Researcher: The target is an N-acetyltransferase from Bacillota, possibly just one domain of it. Its site combines a lysine-rich stretch of helix with nearby strand and loop residues, and the binder is a nanobody.

Target sequence: MKIEYKEGLIVLKDQDEEVGYIKYVRKEENVIDVISTVVHEKYQGQGMAGKLFDALMGYVKDNSLKIIPSCSYIKKKLIKLPNSSDFLHK

Starting nanobody: EVQLLESGGGLVQPGGSLRLSCAASGFTVSDADMSWVRQAPGKGPEWVSAIFSDGGTTDYADSVKGRFTISRDNSKNTLYLQMNSLRAEDTAVYYCAKYSVVGGYWSEYRGQGTLVTVSS

Co-folded model of the target and the binder:
């Protein structure tokens, strides 16, 4: 499986087929508002949202971003991290 | 002003039980996403449990699943952590945390913590 990055979008693909995506809106240069997480029905129940979350965290770390978790799935995942305060916008 | 005050910590024998409380002010506990986080001496913080504003969905770290129960009492505006079958590795300072969006930005509020010592 591959991850593709576009401004506002992180996409998980299985070869040529889209598995799911995370959609975000850039609020500031270093702040993104993560607004939705989608896994297409065919791929649900297989841990694909977790793979998208891991890709988001790598992207955030590599770019020193802060997150506004408007997406409830992402919010719940962030709260459960032991270092969740590292991603708070101040 | 958001304030969180943890209590209920103490010394307990292995296999024992404690109930931690987190008295909240400045917000309604049922409207918030809240968690318990612990920090053992000389170690980094470890997430323990959360209760979410989406109707009270709960989740637990694997290390405490089946032994700890997070709950809240809206009439007392208080969050609880019932800890059963305590082990030496549960020894830590336990913090209550509240999450919100303030001024368009995601923020965390944390109390002062309460010490739990599990020892013979």

How do the two meet?

Modeller: None of these binders has been made or assayed, so structures and binding effects alike are predictions. Numbering runs sequentially along each chain and follows no antibody scheme.

On the target's helix, Lys75, Lys76 and Lys80 form salt bridges with the binder's Asp33, Asp54 and Asp59 respectively. The binder's Phe52 and Tyr99 rest against target Ile79, and its framework Trp47 lies against target Lys80. In CDR3, Tyr105 and Trp106 reach the target's strand and loop residues.

Researcher: What happens to affinity when the binder has tyrosine in place of Asp59?

Modeller: Predicted affinity falls steeply. In the starting design, this CDR2 aspartate lies against target Lys80 and pairs with its positive charge. Tyrosine is neutral and much larger, and the design has no reliable pose. Losing the salt bridge is a likely cause.

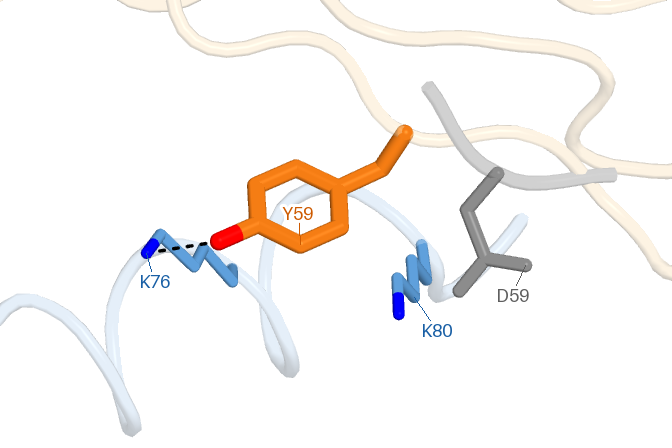
Tyrosine in place of binder Asp59 near target Lys76 and Lys80, with the old side chain gray, the new one orange and target residues blue. Throughout, dashed lines are the polar contacts of just the one model drawn; some don't hold up in repeat predictions, and the text doesn't count them.

Researcher: Does methionine in place of the binder's Ala50 do anything to binding at all?

Modeller: Yes, it greatly weakens predicted binding. Ala50, in CDR2, only grazes target Ile79, and with methionine the binder's placement becomes uncertain. There may be too little room for a long side chain, even a hydrophobic one.

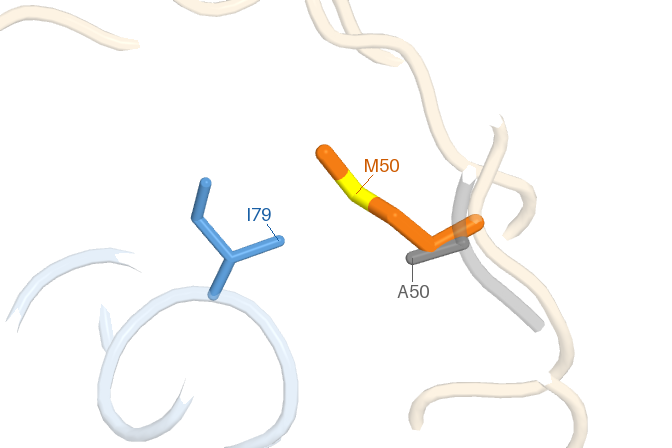
Methionine in place of binder Ala50, with target Ile79.

Researcher: Does glycine in place of the binder's Tyr99 make the association less stable?

Modeller: Yes, the modelled association becomes far less stable. This CDR3 tyrosine sits against target Ile79, and no dependable pose emerges without it. Glycine removes the whole side chain and loosens the backbone, and either could contribute.

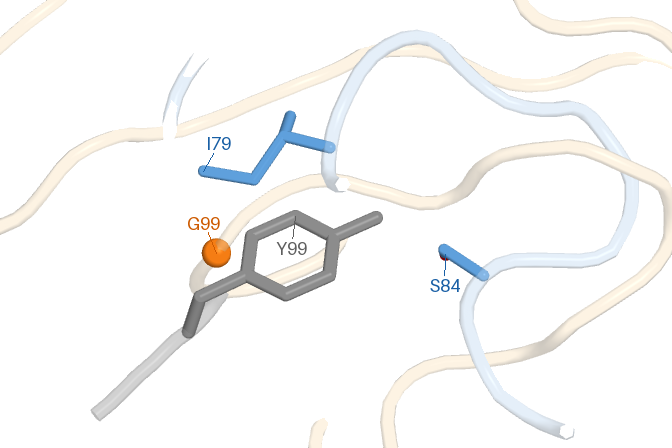
Glycine in place of binder Tyr99, laid onto the earlier design's pose, with target Ile79 and Ser84.

Researcher: How does affinity respond to valine in place of the binder's Gly104?

Modeller: Predicted affinity holds about steady. Either residue at this CDR3 position just brushes target Ile68. Nearby, binder Trp106 gains a backbone hydrogen bond with target His89, while binder Tyr105 loses its hydrogen bond to target Glu28 and its packing against Ile68. These changes may roughly cancel, and the starting design remains the running best.

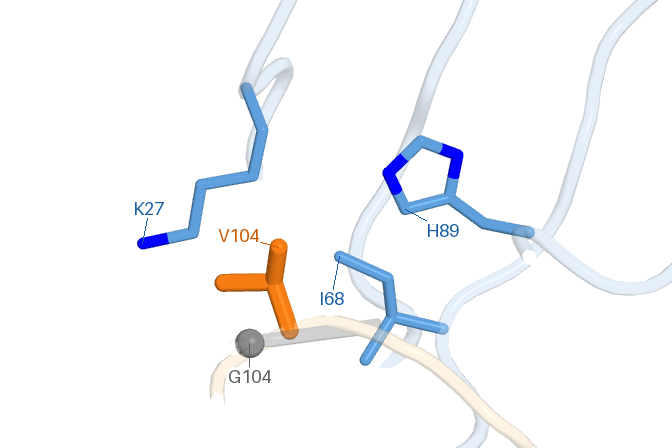
Valine in place of binder Gly104, with target Lys27, Ile68 and His89.

Researcher: Does glutamine in place of the binder's Asp59 affect binding?

Modeller: Yes, it is predicted to weaken it severely. The aspartate's salt bridge to target Lys80 is no longer possible, and the binder cannot be placed with confidence. Glutamine can form hydrogen bonds but, like tyrosine, is uncharged, which suggests that polarity alone is not enough here.

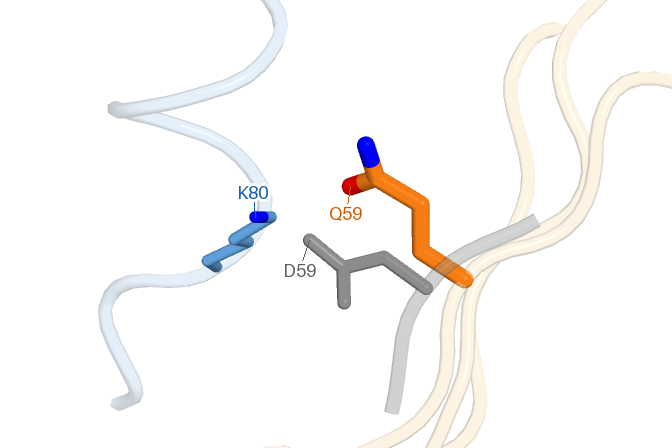
Glutamine in place of binder Asp59, with target Lys80.

Researcher: Is the complex less stable with glutamine in place of the binder's Asp33?

Modeller: Yes, its computed stability is much lower. Asp33, in CDR1, touches target Lys75 and Ile79 and makes a salt bridge with that lysine. The glutamine design has no well-defined pose, plausibly because this part of the helix also needs an opposing charge.

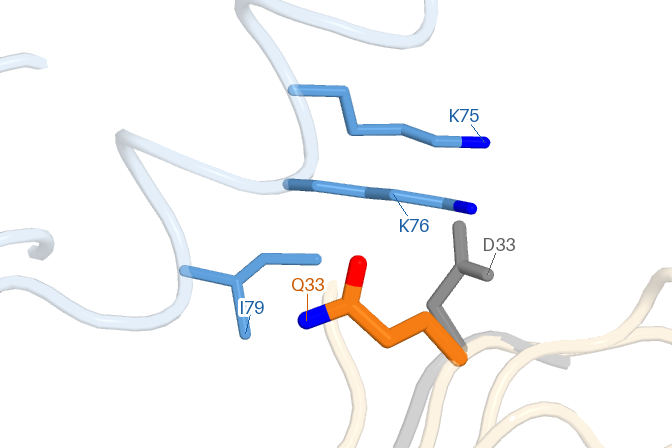
Glutamine in place of binder Asp33, laid onto the earlier design's pose, with target Lys75, Lys76 and Ile79.

Researcher: What happens to affinity with isoleucine in place of the binder's Tyr105?

Modeller: Predicted affinity falls. The CDR3 tyrosine hydrogen-bonds to target Glu28 and lies against Ile68 and His89. Isoleucine has neither the hydroxyl nor the ring, and it touches target Lys90 instead. For this side chain, the exchange apparently does not pay.

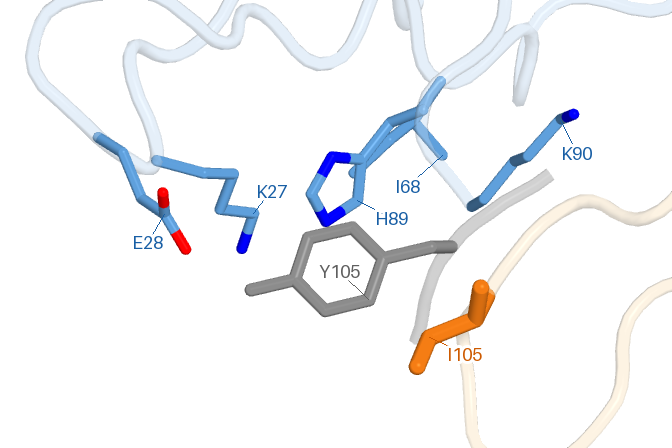
Isoleucine in place of binder Tyr105, with target Glu28, Ile68, His89 and Lys90.

Researcher: Does glutamate in place of the binder's Phe52 change binding at all?

Modeller: Yes, modelled binding is far weaker. The CDR2 ring rests on target Lys76 and Ile79, whereas glutamate leaves the pose unresolved. An acid beside a lysine can look attractive, but much of a lysine side chain is hydrocarbon. Together with isoleucine, it probably offers a surface better suited to a ring.

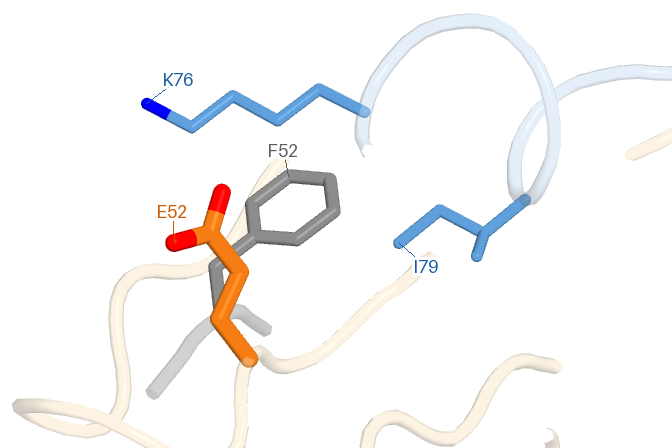
Glutamate in place of binder Phe52, with target Lys76 and Ile79.

Researcher: Does threonine in place of the binder's Ser53 destabilize the association?

Modeller: No, predicted stability is about the same. Neither residue at this CDR2 position keeps a consistent contact with the target, so the extra methyl group seems to matter little. The mutation is not carried forward.

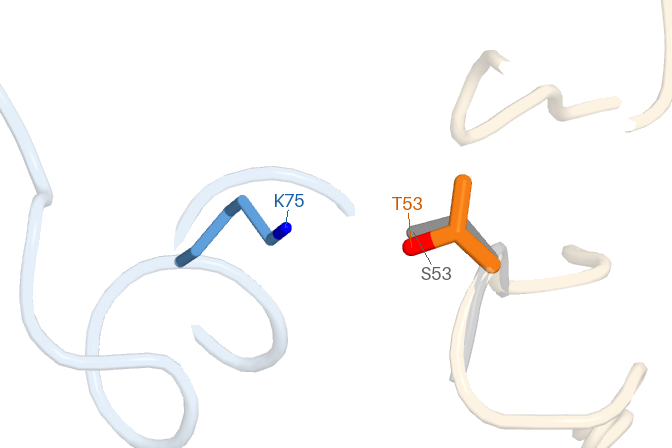
Threonine in place of binder Ser53, with target Lys75.

Researcher: What does asparagine in place of the binder's Tyr99 do to affinity?

Modeller: Computed affinity drops sharply. The ring that meets target Ile79 is gone, and no trustworthy pose remains. Asparagine does not free the backbone as glycine does, so lost packing is the likelier explanation for both designs.

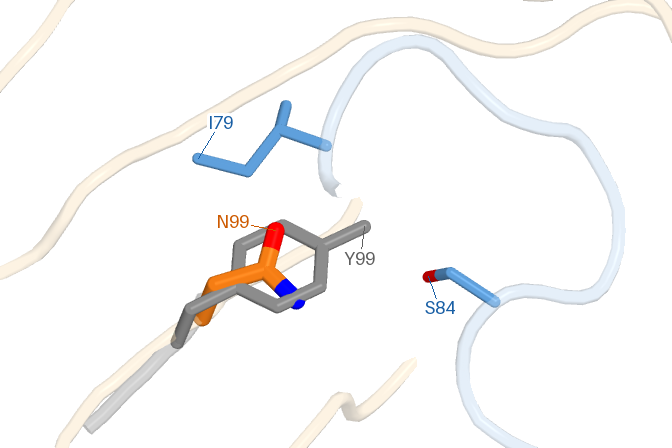
Asparagine in place of binder Tyr99, with target Ile79 and Ser84.

Researcher: Does lysine in place of the binder's Tyr105 do anything to binding?

Modeller: Yes, it strengthens predicted binding, and this design becomes the running best. The tyrosine's contacts with target Glu28, Ile68 and His89 give way to packing against Lys90, and the pose shifts. Binder Val101 now meets target Pro69, while binder Trp106 gains a backbone-to-backbone hydrogen bond with target His89 and touches Lys90. Binder Phe52 loses contact with target Ile79.

Isoleucine at this position also reaches target Lys90, so that contact alone cannot explain the gain, and two lysines offer no charge attraction. The benefit may come from the way the rest of CDR3 settles.

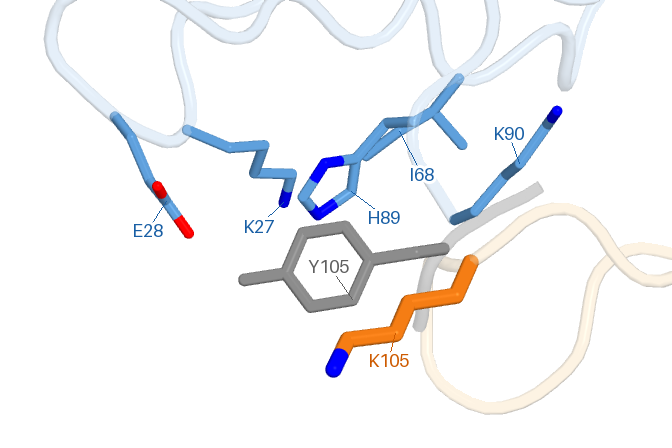
Lysine in place of binder Tyr105, with target Glu28, Ile68, His89 and Lys90.

Researcher: With Lys105 now in the binder, does tyrosine in place of Asp59 make the association less stable?

Modeller: Yes, it is expected to be far less stable. In the running best, Asp59 still lies against target Lys80 and forms the salt bridge, and tyrosine again leaves the binder without a convincing placement. The need for that charge pair seems to survive the shift in pose.

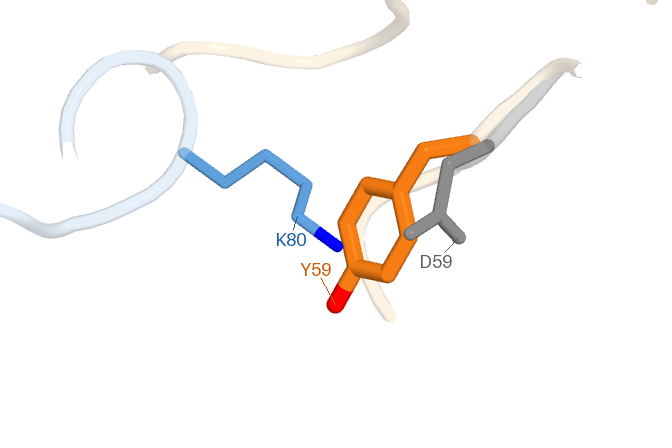
Tyrosine in place of binder Asp59, laid onto the earlier design's pose, with target Lys80.

Researcher: What happens to affinity with serine in place of the binder's Tyr99?

Modeller: Predicted affinity falls far below that of the running best. Tyr99 still leans on target Ile79, and the serine design has no clear binding arrangement. Like glycine and asparagine, serine presumably offers too little nonpolar surface to replace the ring.

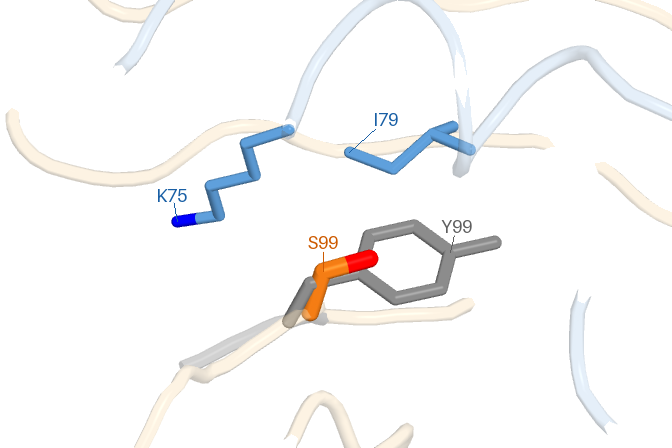
Serine in place of binder Tyr99, laid onto the earlier design's pose, with target Lys75 and Ile79.

Researcher: Does tryptophan in place of the binder's Phe52 have any effect on binding?

Modeller: Yes, modelled binding strengthens. In the shifted pose, phenylalanine reaches only target Lys76. Tryptophan keeps that contact and recovers the one with Ile79, probably because its larger ring system spans both side chains. This design, carrying Trp52 and Lys105, becomes the running best.

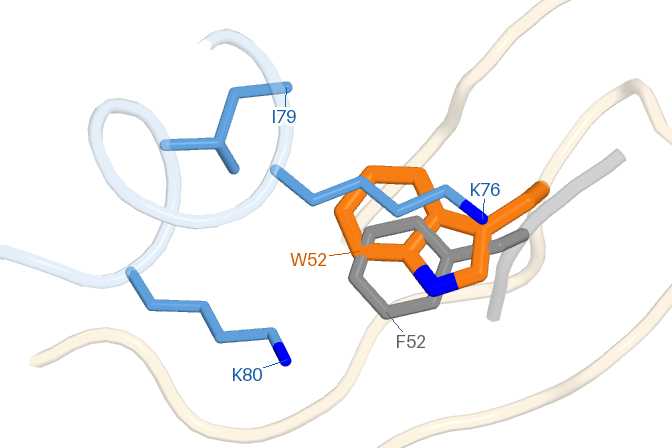
Tryptophan in place of binder Phe52, with target Lys76, Ile79 and Lys80.

Researcher: Does valine in place of the binder's Trp106 make the complex less stable?

Modeller: Yes, predicted stability falls a long way. In the running best, this CDR3 tryptophan touches target Pro69, Lys75, Ile79 and Leu88, and its backbone hydrogen-bonds to that of His89. Valine keeps the hydrogen bond and the contacts with Pro69 and Leu88, but loses Lys75 and Ile79. The tryptophan's value therefore seems to lie in reaching across to the target's helix.

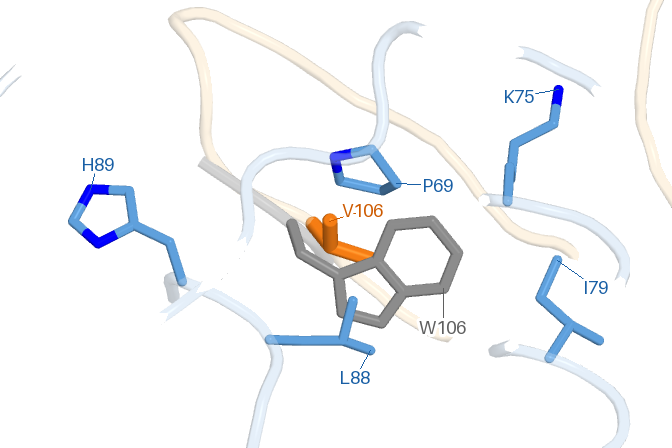
Valine in place of binder Trp106, with target Pro69, Lys75, Ile79, Leu88 and His89.

Researcher: How does affinity respond to arginine in place of the binder's Trp52?

Modeller: Computed affinity falls heavily. Tryptophan covers target Lys76 and Ile79, while arginine yields no reliable pose. It is long but lacks the broad nonpolar face, and its positive charge may also be unwelcome beside the helix's lysines.

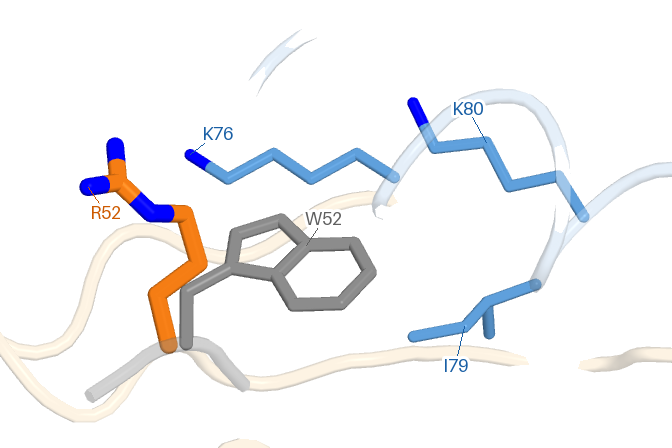
Arginine in place of binder Trp52, laid onto the earlier design's pose, with target Lys76, Ile79 and Lys80.

Researcher: In this running best, does valine in place of Gly104 do anything to binding?

Modeller: Yes, it weakens predicted binding. The binder's glycine lightly touches target Ile68 and His89, whereas valine sits more fully against Ile68 alone. Those contacts do not clearly explain the loss. The same mutation is roughly neutral in the starting design, so the resettled loop may be less tolerant of a branched residue.

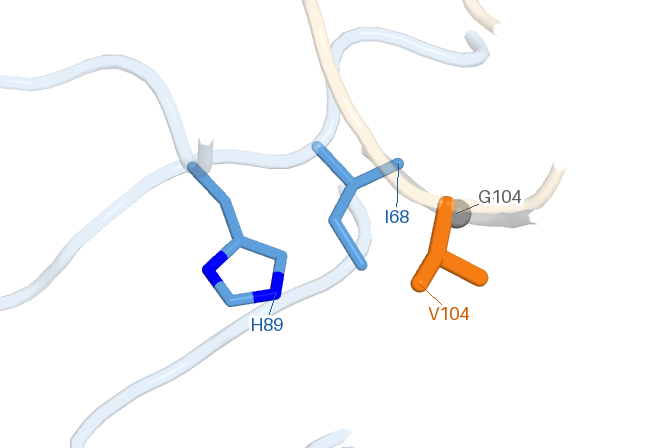
Valine in place of binder Gly104, with target Ile68 and His89.

Researcher: Is the association less stable with glutamate in place of the binder's Trp52?

Modeller: Yes, the modelled association is much less stable. Without the ring against target Lys76 and Ile79, the binder's position is again uncertain. Both an acid and a base fare badly here, which points to lost aromatic packing more than to the sign of the charge.

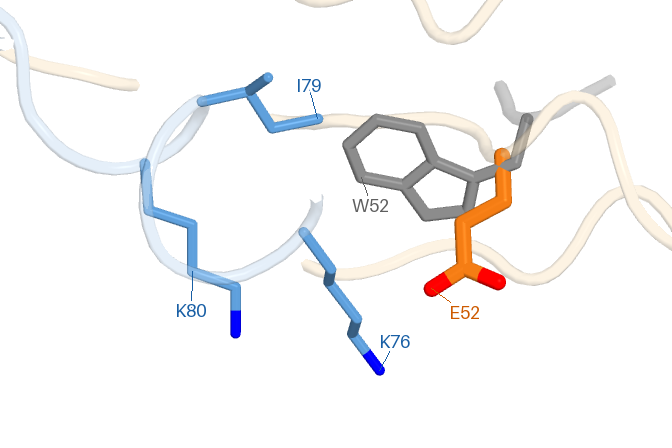
Glutamate in place of binder Trp52, with target Lys76, Ile79 and Lys80.

Researcher: Which design comes out best overall?

Modeller: The one with tryptophan in place of Phe52 and lysine in place of Tyr105. It is predicted to bind far better than the starting nanobody, and its interface is modelled with confidence.

Its sequence is: EVQLLESGGGLVQPGGSLRLSCAASGFTVSDADMSWVRQAPGKGPEWVSAIWSDGGTTDYADSVKGRFTISRDNSKNTLYLQMNSLRAEDTAVYYCAKYSVVGGKWSEYRGQGTLVTVSS

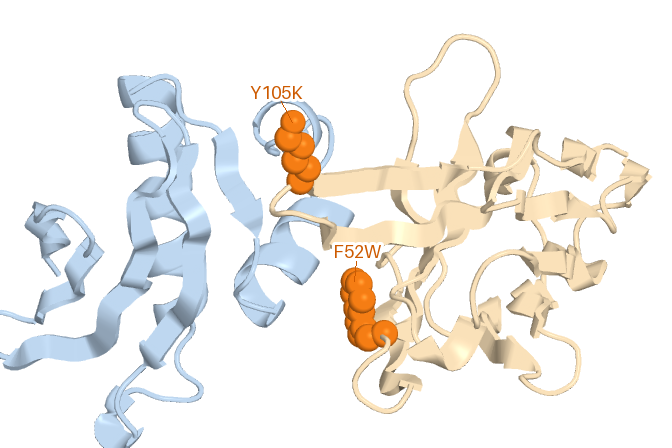
The whole final complex, with the target pale blue, the binder pale orange and the binder's changed side chains, Trp52 and Lys105, as orange spheres.

Researcher: So what does this target want from a binder?

Modeller: The predictions favor acids facing the helix's lysines, with binder Asp33, Asp54 and Asp59 paired to target Lys75, Lys76 and Lys80. Neutral replacements for Asp33 and Asp59 are very costly. The case for Asp54 rests on its modelled contact alone, as does that for the packing by binder Trp47 and Val101.

They also favor large aromatic side chains around target Ile79: tyrosine at binder position 99, tryptophan over phenylalanine at 52, and tryptophan at 106, which links the helix to target Pro69 and Leu88 while its backbone bonds to His89. At binder position 105, lysine does better than tyrosine or isoleucine, possibly through its effect on the pose.

In the binder, the predictions argue against charged residues at 52, small residues at 99, valine at 106 and methionine at 50. They also favor keeping glycine at 104 over valine once Trp52 and Lys105 are present.